# Designing a minibinder for an AcrR family regulator

A phenylalanine projects from a helix of the target, an AcrR family transcriptional regulator from Eubacteriales, and touches five residues of the starting minibinder. It belongs to a hydrophobic stretch bordered by charged side chains.

Target sequence: MDKRKEANLRVKKNITEALFALMDKKDFSNITVTDIIEEAKVARASFYRNYESKEDILVTFVIEIFHDFNNEAAYDLTEYYSYRNVCHIFTYLKTYRKYILALCHVGLGASLLEALNRFVEENAGVMPCTSIQKYRLYIFSGALMNAGLIWLKNNCPESIEAISAEFCNCLGIPLVRTC

Starting binder, 73 residues: MSPLVKFFMAILAQFVSQIKDPKLARKLLRKIRREMARSRGTGATPDDIRRELERQARRNGDDDLAEEVREVR

Predicted starting complex, target first:
């Protein structure tokens, strides 16, 4: 094990945790690098060895979340309109609760919704473009973002199965596959 | 390209569009391209990542960012 690499990973962890702790107290726009290094108890030189700016911390954080999702056991994103996949989605929301809430605090909540809208648009398959049914895509992404964030903010009081079942019931998604 | 890659690229493009310092934005675009292309099993090359970032920027209406992404190597 490389002790220099291990020490650097610890510095990166401390900086990331410091940023999210500060975002619980004030707006991201008002957080300075000085605030971050003082909260993280790291030298300014150590900060700039790892990051260009506070924005770099967030970009790095989003990339790391992507790598974690990409390394997970297989799930089928192309069938997001199933109870099984809805359960998987709520499982991942709970797993990354702290980070999702932090992203919303920094103003990336609108970016998350737009990303979800683009995701469902691109994975609709041969969904008819005839008028009214296209809104099912945006109802799904909107309901997920809004209900999901409220559930996370309340510290996930309902089980994954319970909130997923209610989500599916509201959207007309069957809880069991039909032939 | 994996729909998961596209999802995270949309988030990142939106965030970088909000950055006022163009030097910082360019540095972060280079980092995104480099780090997202390192993912195994996605089927995305660095050039695929660049093209997707450009596409997302244009969907945001941010033609300046799209041009910056197109020129990043």
């Amino acid at each position: 094990m490389d002790k220099r690499k291990e020490a650097n990973l610890r510095v990166k962890k401390n900086i990331t945790e410091a940023l999210f702790a500060l975002m619980d107290k004030k707006d991201f726009s008002n957080i300075t690098v000085t605030d971050i290094i003082e909260e993280a108890k790291v030298a300014r030189a150590s900060f700039y060895r790892n990051y260009e700016s506070k924005e770099d911390i967030l970009v790095t954080f989003v990339i790391e979340i992507f790598h974690d999702f990409n390394n997970e056991a297989a799930y089928d994103l192309t069938e997001y309109y199933s109870y099984r996949n809805v359960c998987h989605i709520f499982t991942y929301l709970k797993t990354y609760r702290k980070y999702i809430l932090a992203l919303c605090h920094v103003g990336l909540g609108a970016s998350l919704l737009e990303a979800l809208n683009r995701f469902v648009e691109e994975n609709a398959g041969v969904m008819p473009c005839t008028s009214i049914q296209k809104y099912r895509l945006y109802i799904f992404s909107g309901a997920l973002m809004n209900a999901g964030l409220i559930w996370l903010k309340n510290n996930c009081p309902e089980s994954i199965e319970a909130i997923s079942a209610e989500f599916c019931n509201c959207l007309g998604i069957p809880l069991v596959r039909t032939c | 390209m994996s729909p998961l890659v596209k999802f995270f690229m949309a988030i990142l493009a939106q965030f970088v569009s909000q950055i006022k310092d163009p030097k910082l934005a360019r540095k972060l675009l280079r980092k995104i391209r480099r780090e997202m292309a390192r993912s195994r099993g996605t089927g995305a090359t660095p050039d695929d990542i660049r093209r997707e970032l450009e596409r997302q920027a244009r969907r945001n209406g941010d033609d300046d960012l799209a041009e910056e992404v197109r020129e990043v190597r």

That target residue is Phe66. The binder's first helix lies along the hydrophobic stretch, its second reaches target Glu52 and Asp56, and its third passes target Arg118. All structures and effects here come from a predictive model rather than measurement, and real binding may differ.

## Variant 1

L4E, F15Y, L28F and E35W together are expected to reduce affinity sharply. In the starting design, binder Leu4 rests against target Phe66 and Phe69, and binder Phe15 against target Leu58, Val59 and Leu108. A charge and a hydroxyl may suit these oily surroundings poorly, but the variant has no reliable pose in which to check this.

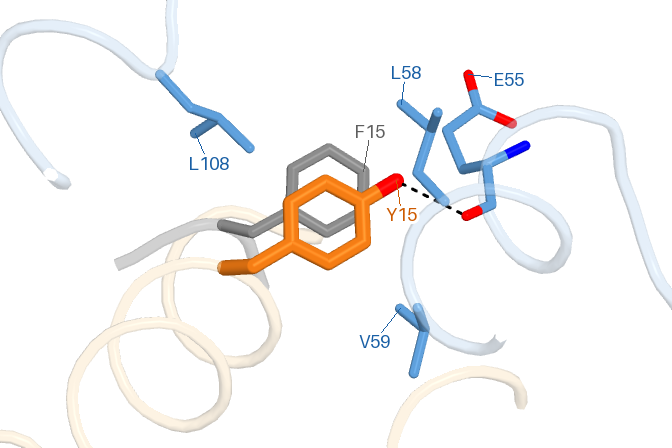
F15Y beside target Glu55, Leu58, Val59 and Leu108, with the old side chain gray, the new one orange and target residues blue. In every panel, a dashed line is a polar contact in that particular model; the text follows the consensus of the predictions, so the two can differ.

## Variant 2

With L4F, F15L and L28R, the design is predicted to bind far worse. Binder Phe4 leaves target Phe66 and Asn70 for Leu77 and Phe119, binder Leu15 keeps its hydrophobic neighbours, and binder Arg28 forms salt bridges with target Glu52 and Asp56. Although binder Leu24 loses its contacts, the new interactions look reasonable and do not readily explain so large a drop.

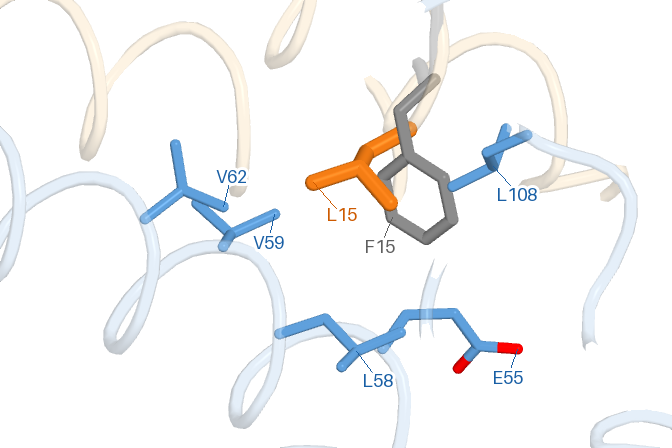
F15L with target Glu55, Leu58, Val59, Val62 and Leu108.

## Variant 3

Combining A10Y, L12I, F15N and E35M is expected to reduce affinity greatly, and the binder cannot be placed with confidence. Binder Asn15 offers a small polar amide where a ring covered target Leu58 and Leu108, while binder Tyr10 adds bulk opposite target Ala115. Either could be responsible.

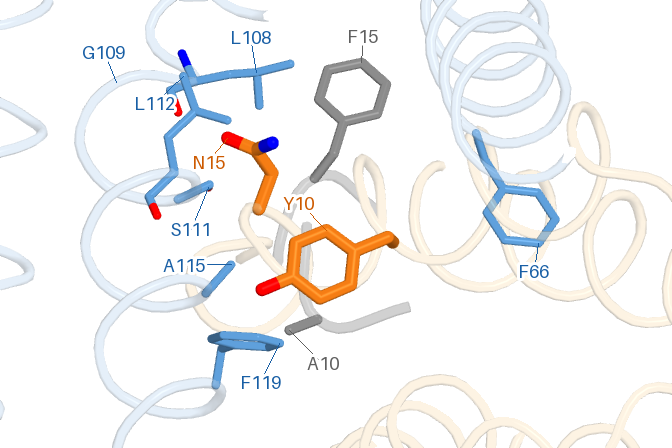
F15N and A10Y, overlaid on the earlier pose, with target Leu108, Ser111, Leu112 and Ala115.

## Variant 4

The variant carrying L4E, F7E and F8H is predicted to bind much worse. Originally these first-helix residues cover a broad hydrophobic area, including target Val62, Phe66, Phe69, Leu116 and Phe119. No dependable pose emerges, probably because burying charged and polar groups there strips them of water without supplying partners.

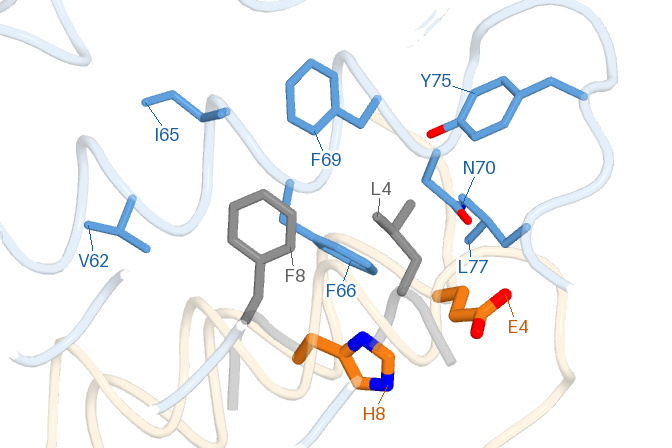
F8H and L4E, superposed on the earlier pose, with target Val62, Ile65, Phe66 and Phe69.

## Variant 5

For F15Q, K27H, K31H and N60Y, the prediction is far worse binding, with the binder's placement uncertain. Binder Lys27 and Lys31 normally pair with target Glu52 and Asp56, and mostly neutral histidine is a weak substitute in a salt bridge. Losing hydrophobic character at binder position 15 may add to the cost.

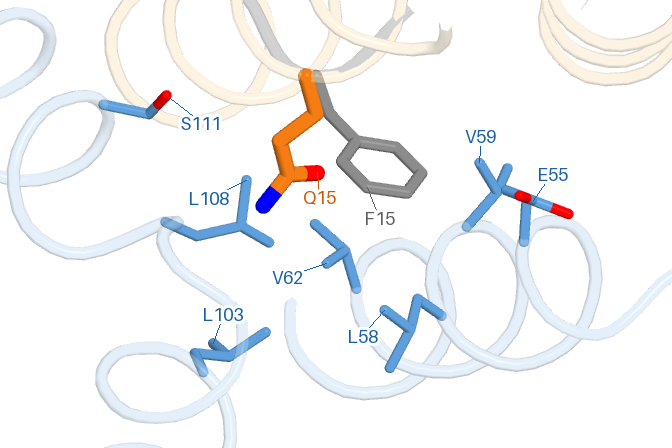
F15Q, laid onto the earlier pose, among target Leu58, Val59, Leu103 and Leu108.

## Variant 6

V5L, I32L and T42E are expected to reduce affinity substantially. Binder Val5 and Ile32 start against target Phe66 and Val59 respectively, and binder loop residue Thr42 only grazes target Phe66 and Asn70. Altered shapes or a charge near the aromatic ring might interfere, but without a trustworthy pose the cause stays open.

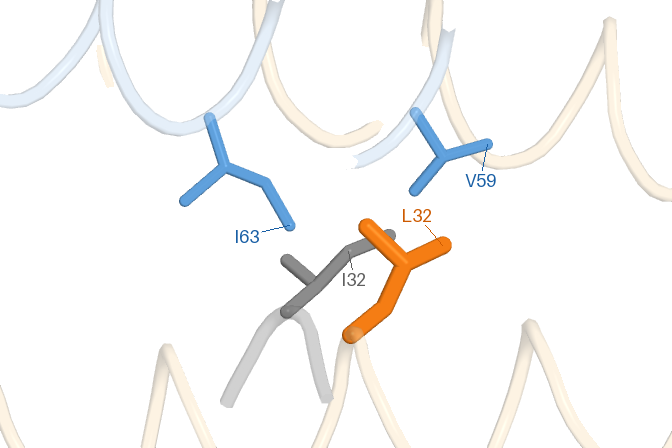
I32L next to target Val59 and Ile63.

## Variant 7

After L24Q, K31R and R59A, the binder is predicted to bind far worse. Binder Arg31 retains the links to target Asp56 and Thr60 and adds a hydrogen bond to the backbone of target Asn50. However, binder Gln24 and Ala59 make no lasting contact, and binder Lys27 loses its salt bridge to target Glu52. These losses may outweigh the arginine's gains.

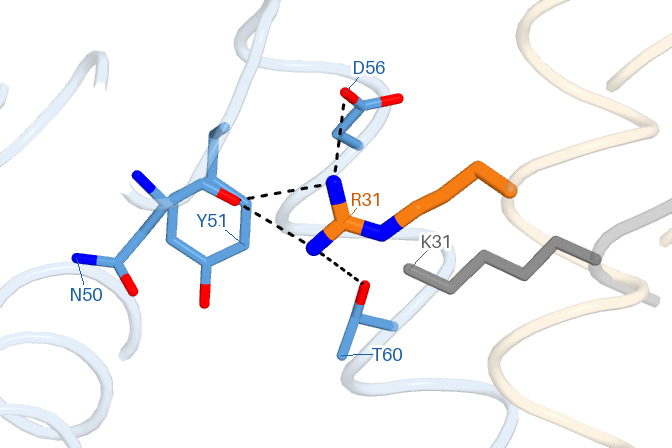
K31R with target Asn50, Tyr51, Asp56 and Thr60.

## Variant 8

Introducing I11V, L12P, I19M and N60Y is expected to reduce affinity severely, and yields no convincing pose. Binder Ile11 and Leu12 sit midway along the first helix, facing target Leu112, Val59 and Val62. Proline is a plausible culprit, since it lacks the backbone hydrogen that a helix needs for bonding, though it is not tested alone.

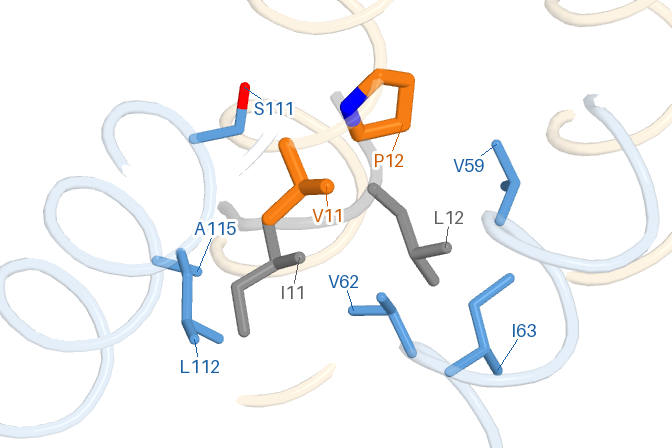
I11V and L12P near target Val59, Val62, Leu112 and Ala115.

## Variant 9

With A10D, E35Y and S39N, binding is predicted to be worse. Binder Asp10 gains a salt bridge to target Arg118, but binder Arg55 and Arg59 lose theirs to nearby target glutamates, perhaps a poor trade. Binder Tyr35 keeps the earlier contacts, while binder Asn39 gives up both the packing against target Phe66 and the hydrogen bond to target His67.

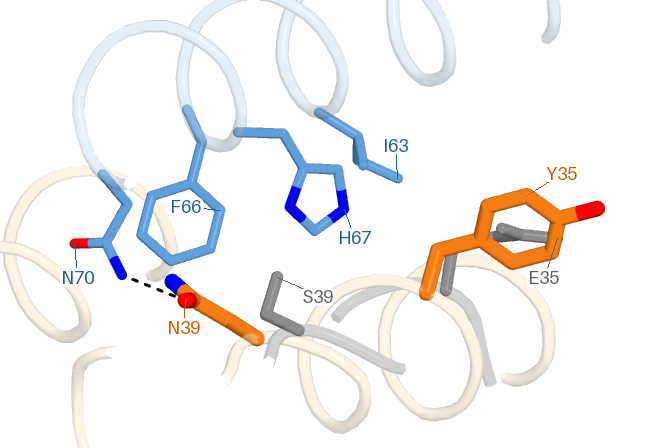
S39N and E35Y beside target Ile63, Phe66, His67 and Asn70.

## Variant 10

L4K, F7N, E35Y and M36I give a design predicted to bind much worse, with no well-defined pose. Binder Leu4 and Phe7 originally cover target Phe69 and Phe119 respectively. As in variant 4, both become polar, and the similar result suggests that lost hydrophobic packing matters more than the sign of the charge.

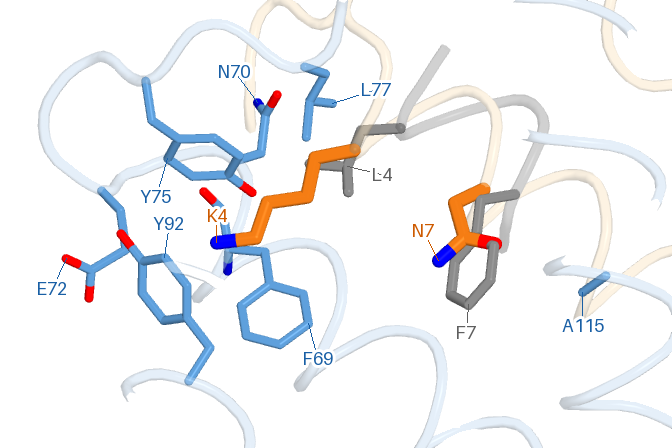
L4K and F7N, overlaid on the earlier pose, with target Phe69, Asn70, Leu77 and Ala115.

## Variant 11

Q14A, F15L and Q18R together are expected to enhance affinity, and this variant replaces the start as the running best. Binder Leu15 drops target Glu55 and adds Leu103, making its partners wholly hydrophobic. Binder Arg18, at a previously unengaged position, lies against target Leu108 and hydrogen bonds to the backbone of target Val106. Binder Ala14 only brushes the surface, while binder Ile11 and Leu12 gain target Val62 and Ile63 respectively. F15L also appears in variant 2, so leucine alone does not ensure a gain.

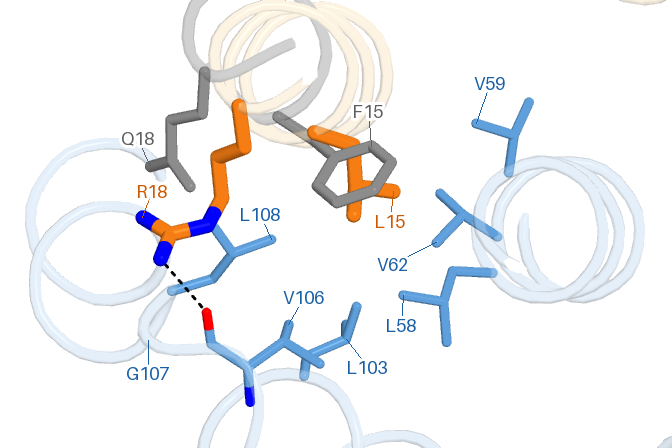
F15L and Q18R with target Leu58, Val59, Leu103, Val106 and Leu108.

## Variant 12

Adding F8L, L12V and L24F to the new running best is expected to reduce affinity greatly. Binder Leu8 no longer reaches target Val62 or Phe66, and binder Val12 keeps only target Val62. The pose shifts, with binder Phe24 taking over target Leu58 and Val59 from binder Leu15. The smaller side chains may leave the centre of the interface underfilled.

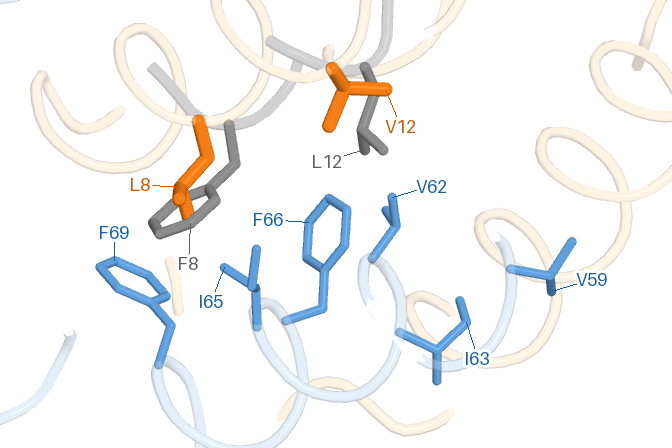
F8L and L12V facing target Val59, Val62, Ile65, Phe66 and Phe69.

## Variant 13

The design with L4G, I11N, L12I and R40H is predicted to bind far worse, and its position on the target is unresolved. Glycine removes the side chain that meets target Phe69, and asparagine brings an amide to the position between target Val62 and Leu112. Both plausibly weaken the first helix's hydrophobic face, though the other edits may contribute.

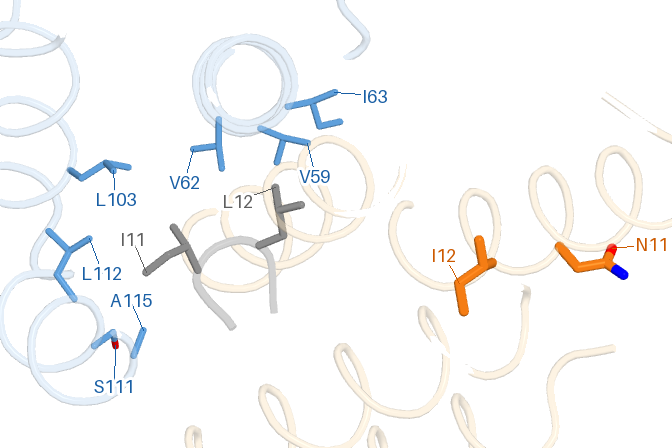
I11N and L12I, superposed on the earlier pose, with target Val59, Val62, Ile63 and Leu112.

## Variant 14

With V5T, S39I, R59L and E71R, the design is predicted to bind better and becomes the running best. Binder Ile39 extends the serine's contact with target Phe66 to His67 and Asn70. Binder Leu59 still lies against target Arg118, but without placing two positive charges together. Binder Thr5 keeps target Phe66, and binder Arg71, on the fourth helix, makes no stable contact. Fuller loop packing and reduced repulsion could both help, but neither is isolated.

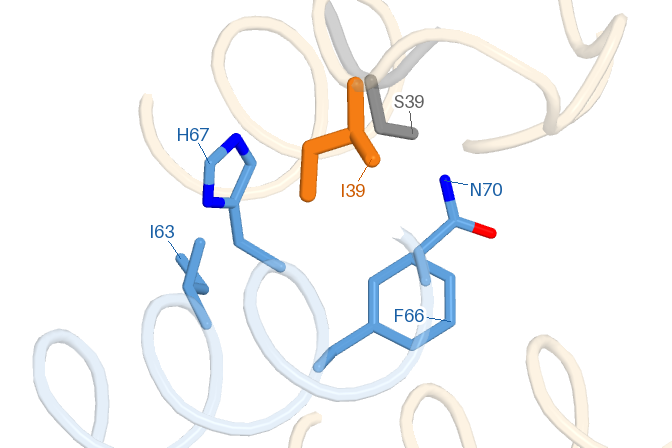
S39I with target Ile63, Phe66, His67 and Asn70.

## Variant 15

L4I, A10T, I32K and I39Q are expected to reduce affinity sharply relative to this running best. Binder positions 4 and 39 both let go of target Phe66. Binder Lys32 forms a salt bridge with target Asp56 as binder Lys31 loses its own, and binder Leu12 parts from target Val62 and Ile63. The design seems to sacrifice packing merely to relocate a charge pair.

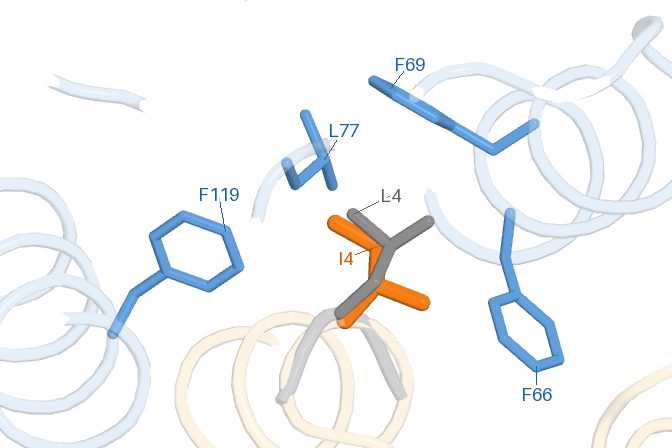
L4I among target Phe66, Phe69, Leu77 and Phe119.

## Variant 16

M1P, A10S and V16I leave predicted affinity essentially unchanged and are not carried forward. Binder Ser10 and Asn60 gain hydrogen bonds to target Arg118, while binder Pro1 and Ile16 only skim the target. Hydrogen bonds at the rim compete with water, which may explain the lack of benefit.

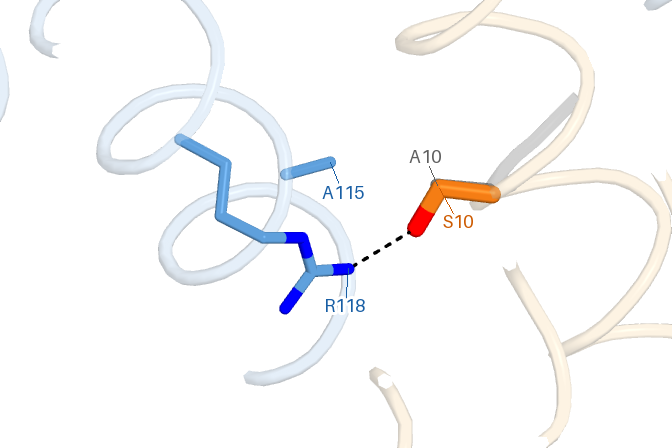
A10S beside target Ala115 and Arg118.

## Variant 17

Together, F8M, L15I and K27E are expected to reduce affinity. Of their former target partners, binder Met8 retains just Phe66 and binder Ile15 just Leu58, suggesting that shape matters as well as hydrophobicity. Binder Glu27 also turns a salt bridge with target Glu52 into a probable repulsion.

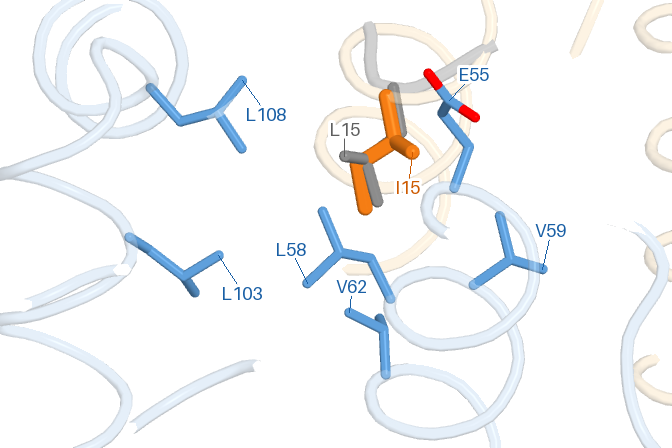
L15I with target Leu58, Val59, Leu103 and Leu108.

## Variant 18

A binder bearing F8L, L12Y and L59F is predicted to bind much worse. Binder Leu8 loses target Ile65 and Phe69. Binder Tyr12 hydrogen bonds to the backbone of target Ile63, but neighbouring binder Ile11 loses target Val62, and binder Phe59 simply stays against target Arg118. Removing the ring at position 8 may again be costly.

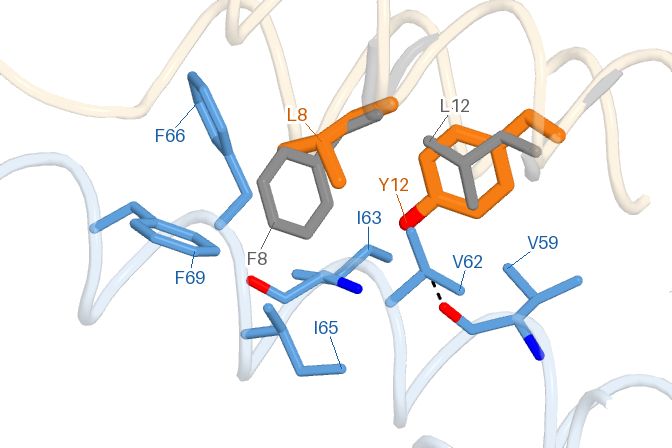
L12Y and F8L facing target Val59, Val62, Ile63, Phe66 and Phe69.

## The final design

Variant 14 is the overall best and is predicted to bind far better than the start, with a confidently modelled interface. It combines Q14A, F15L and Q18R with V5T, S39I, R59L and E71R.

Final sequence: MSPLTKFFMAILAALVSRIKDPKLARKLLRKIRREMARIRGTGATPDDIRRELERQARLNGDDDLAEEVRRVR

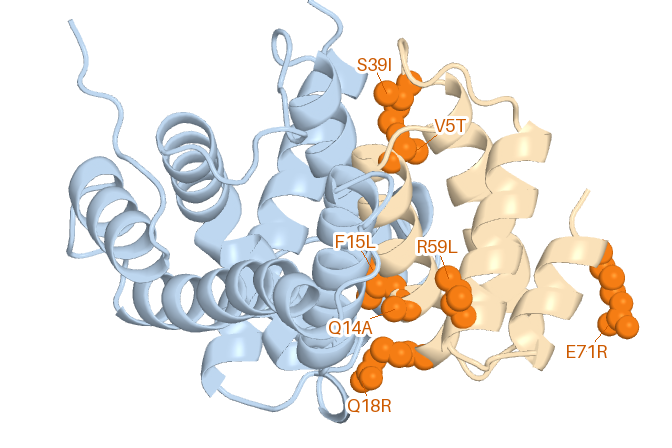
The final complex, with the target pale blue, the binder pale orange and side chains that differ from the start as orange spheres.

## What this target wants

The predictions favor a closely fitted hydrophobic face on the binder's first helix. Binder Leu4 and Phe8 cover target Phe66 and Phe69, binder Phe7 meets target Phe119, binder Ile11 and Leu12 flank target Val62, and binder Leu15 sits among target Leu58, Leu103 and Leu108.

Around this core, they favor positive side chains at binder positions 27 and 31, facing target Glu52 and Asp56, and an arginine at binder position 18 reaching the backbone of target Val106. Aliphatic side chains appear to suit binder position 39, beside target Phe66, and binder position 59, beside target Arg118.

Because the edits come in groups, these single-position preferences are inferences. The predictions argue against polar residues or proline in the hydrophobic core of the interface, smaller replacements for binder Phe8, like charges placed close together, and extra polar contacts gained at the expense of central packing.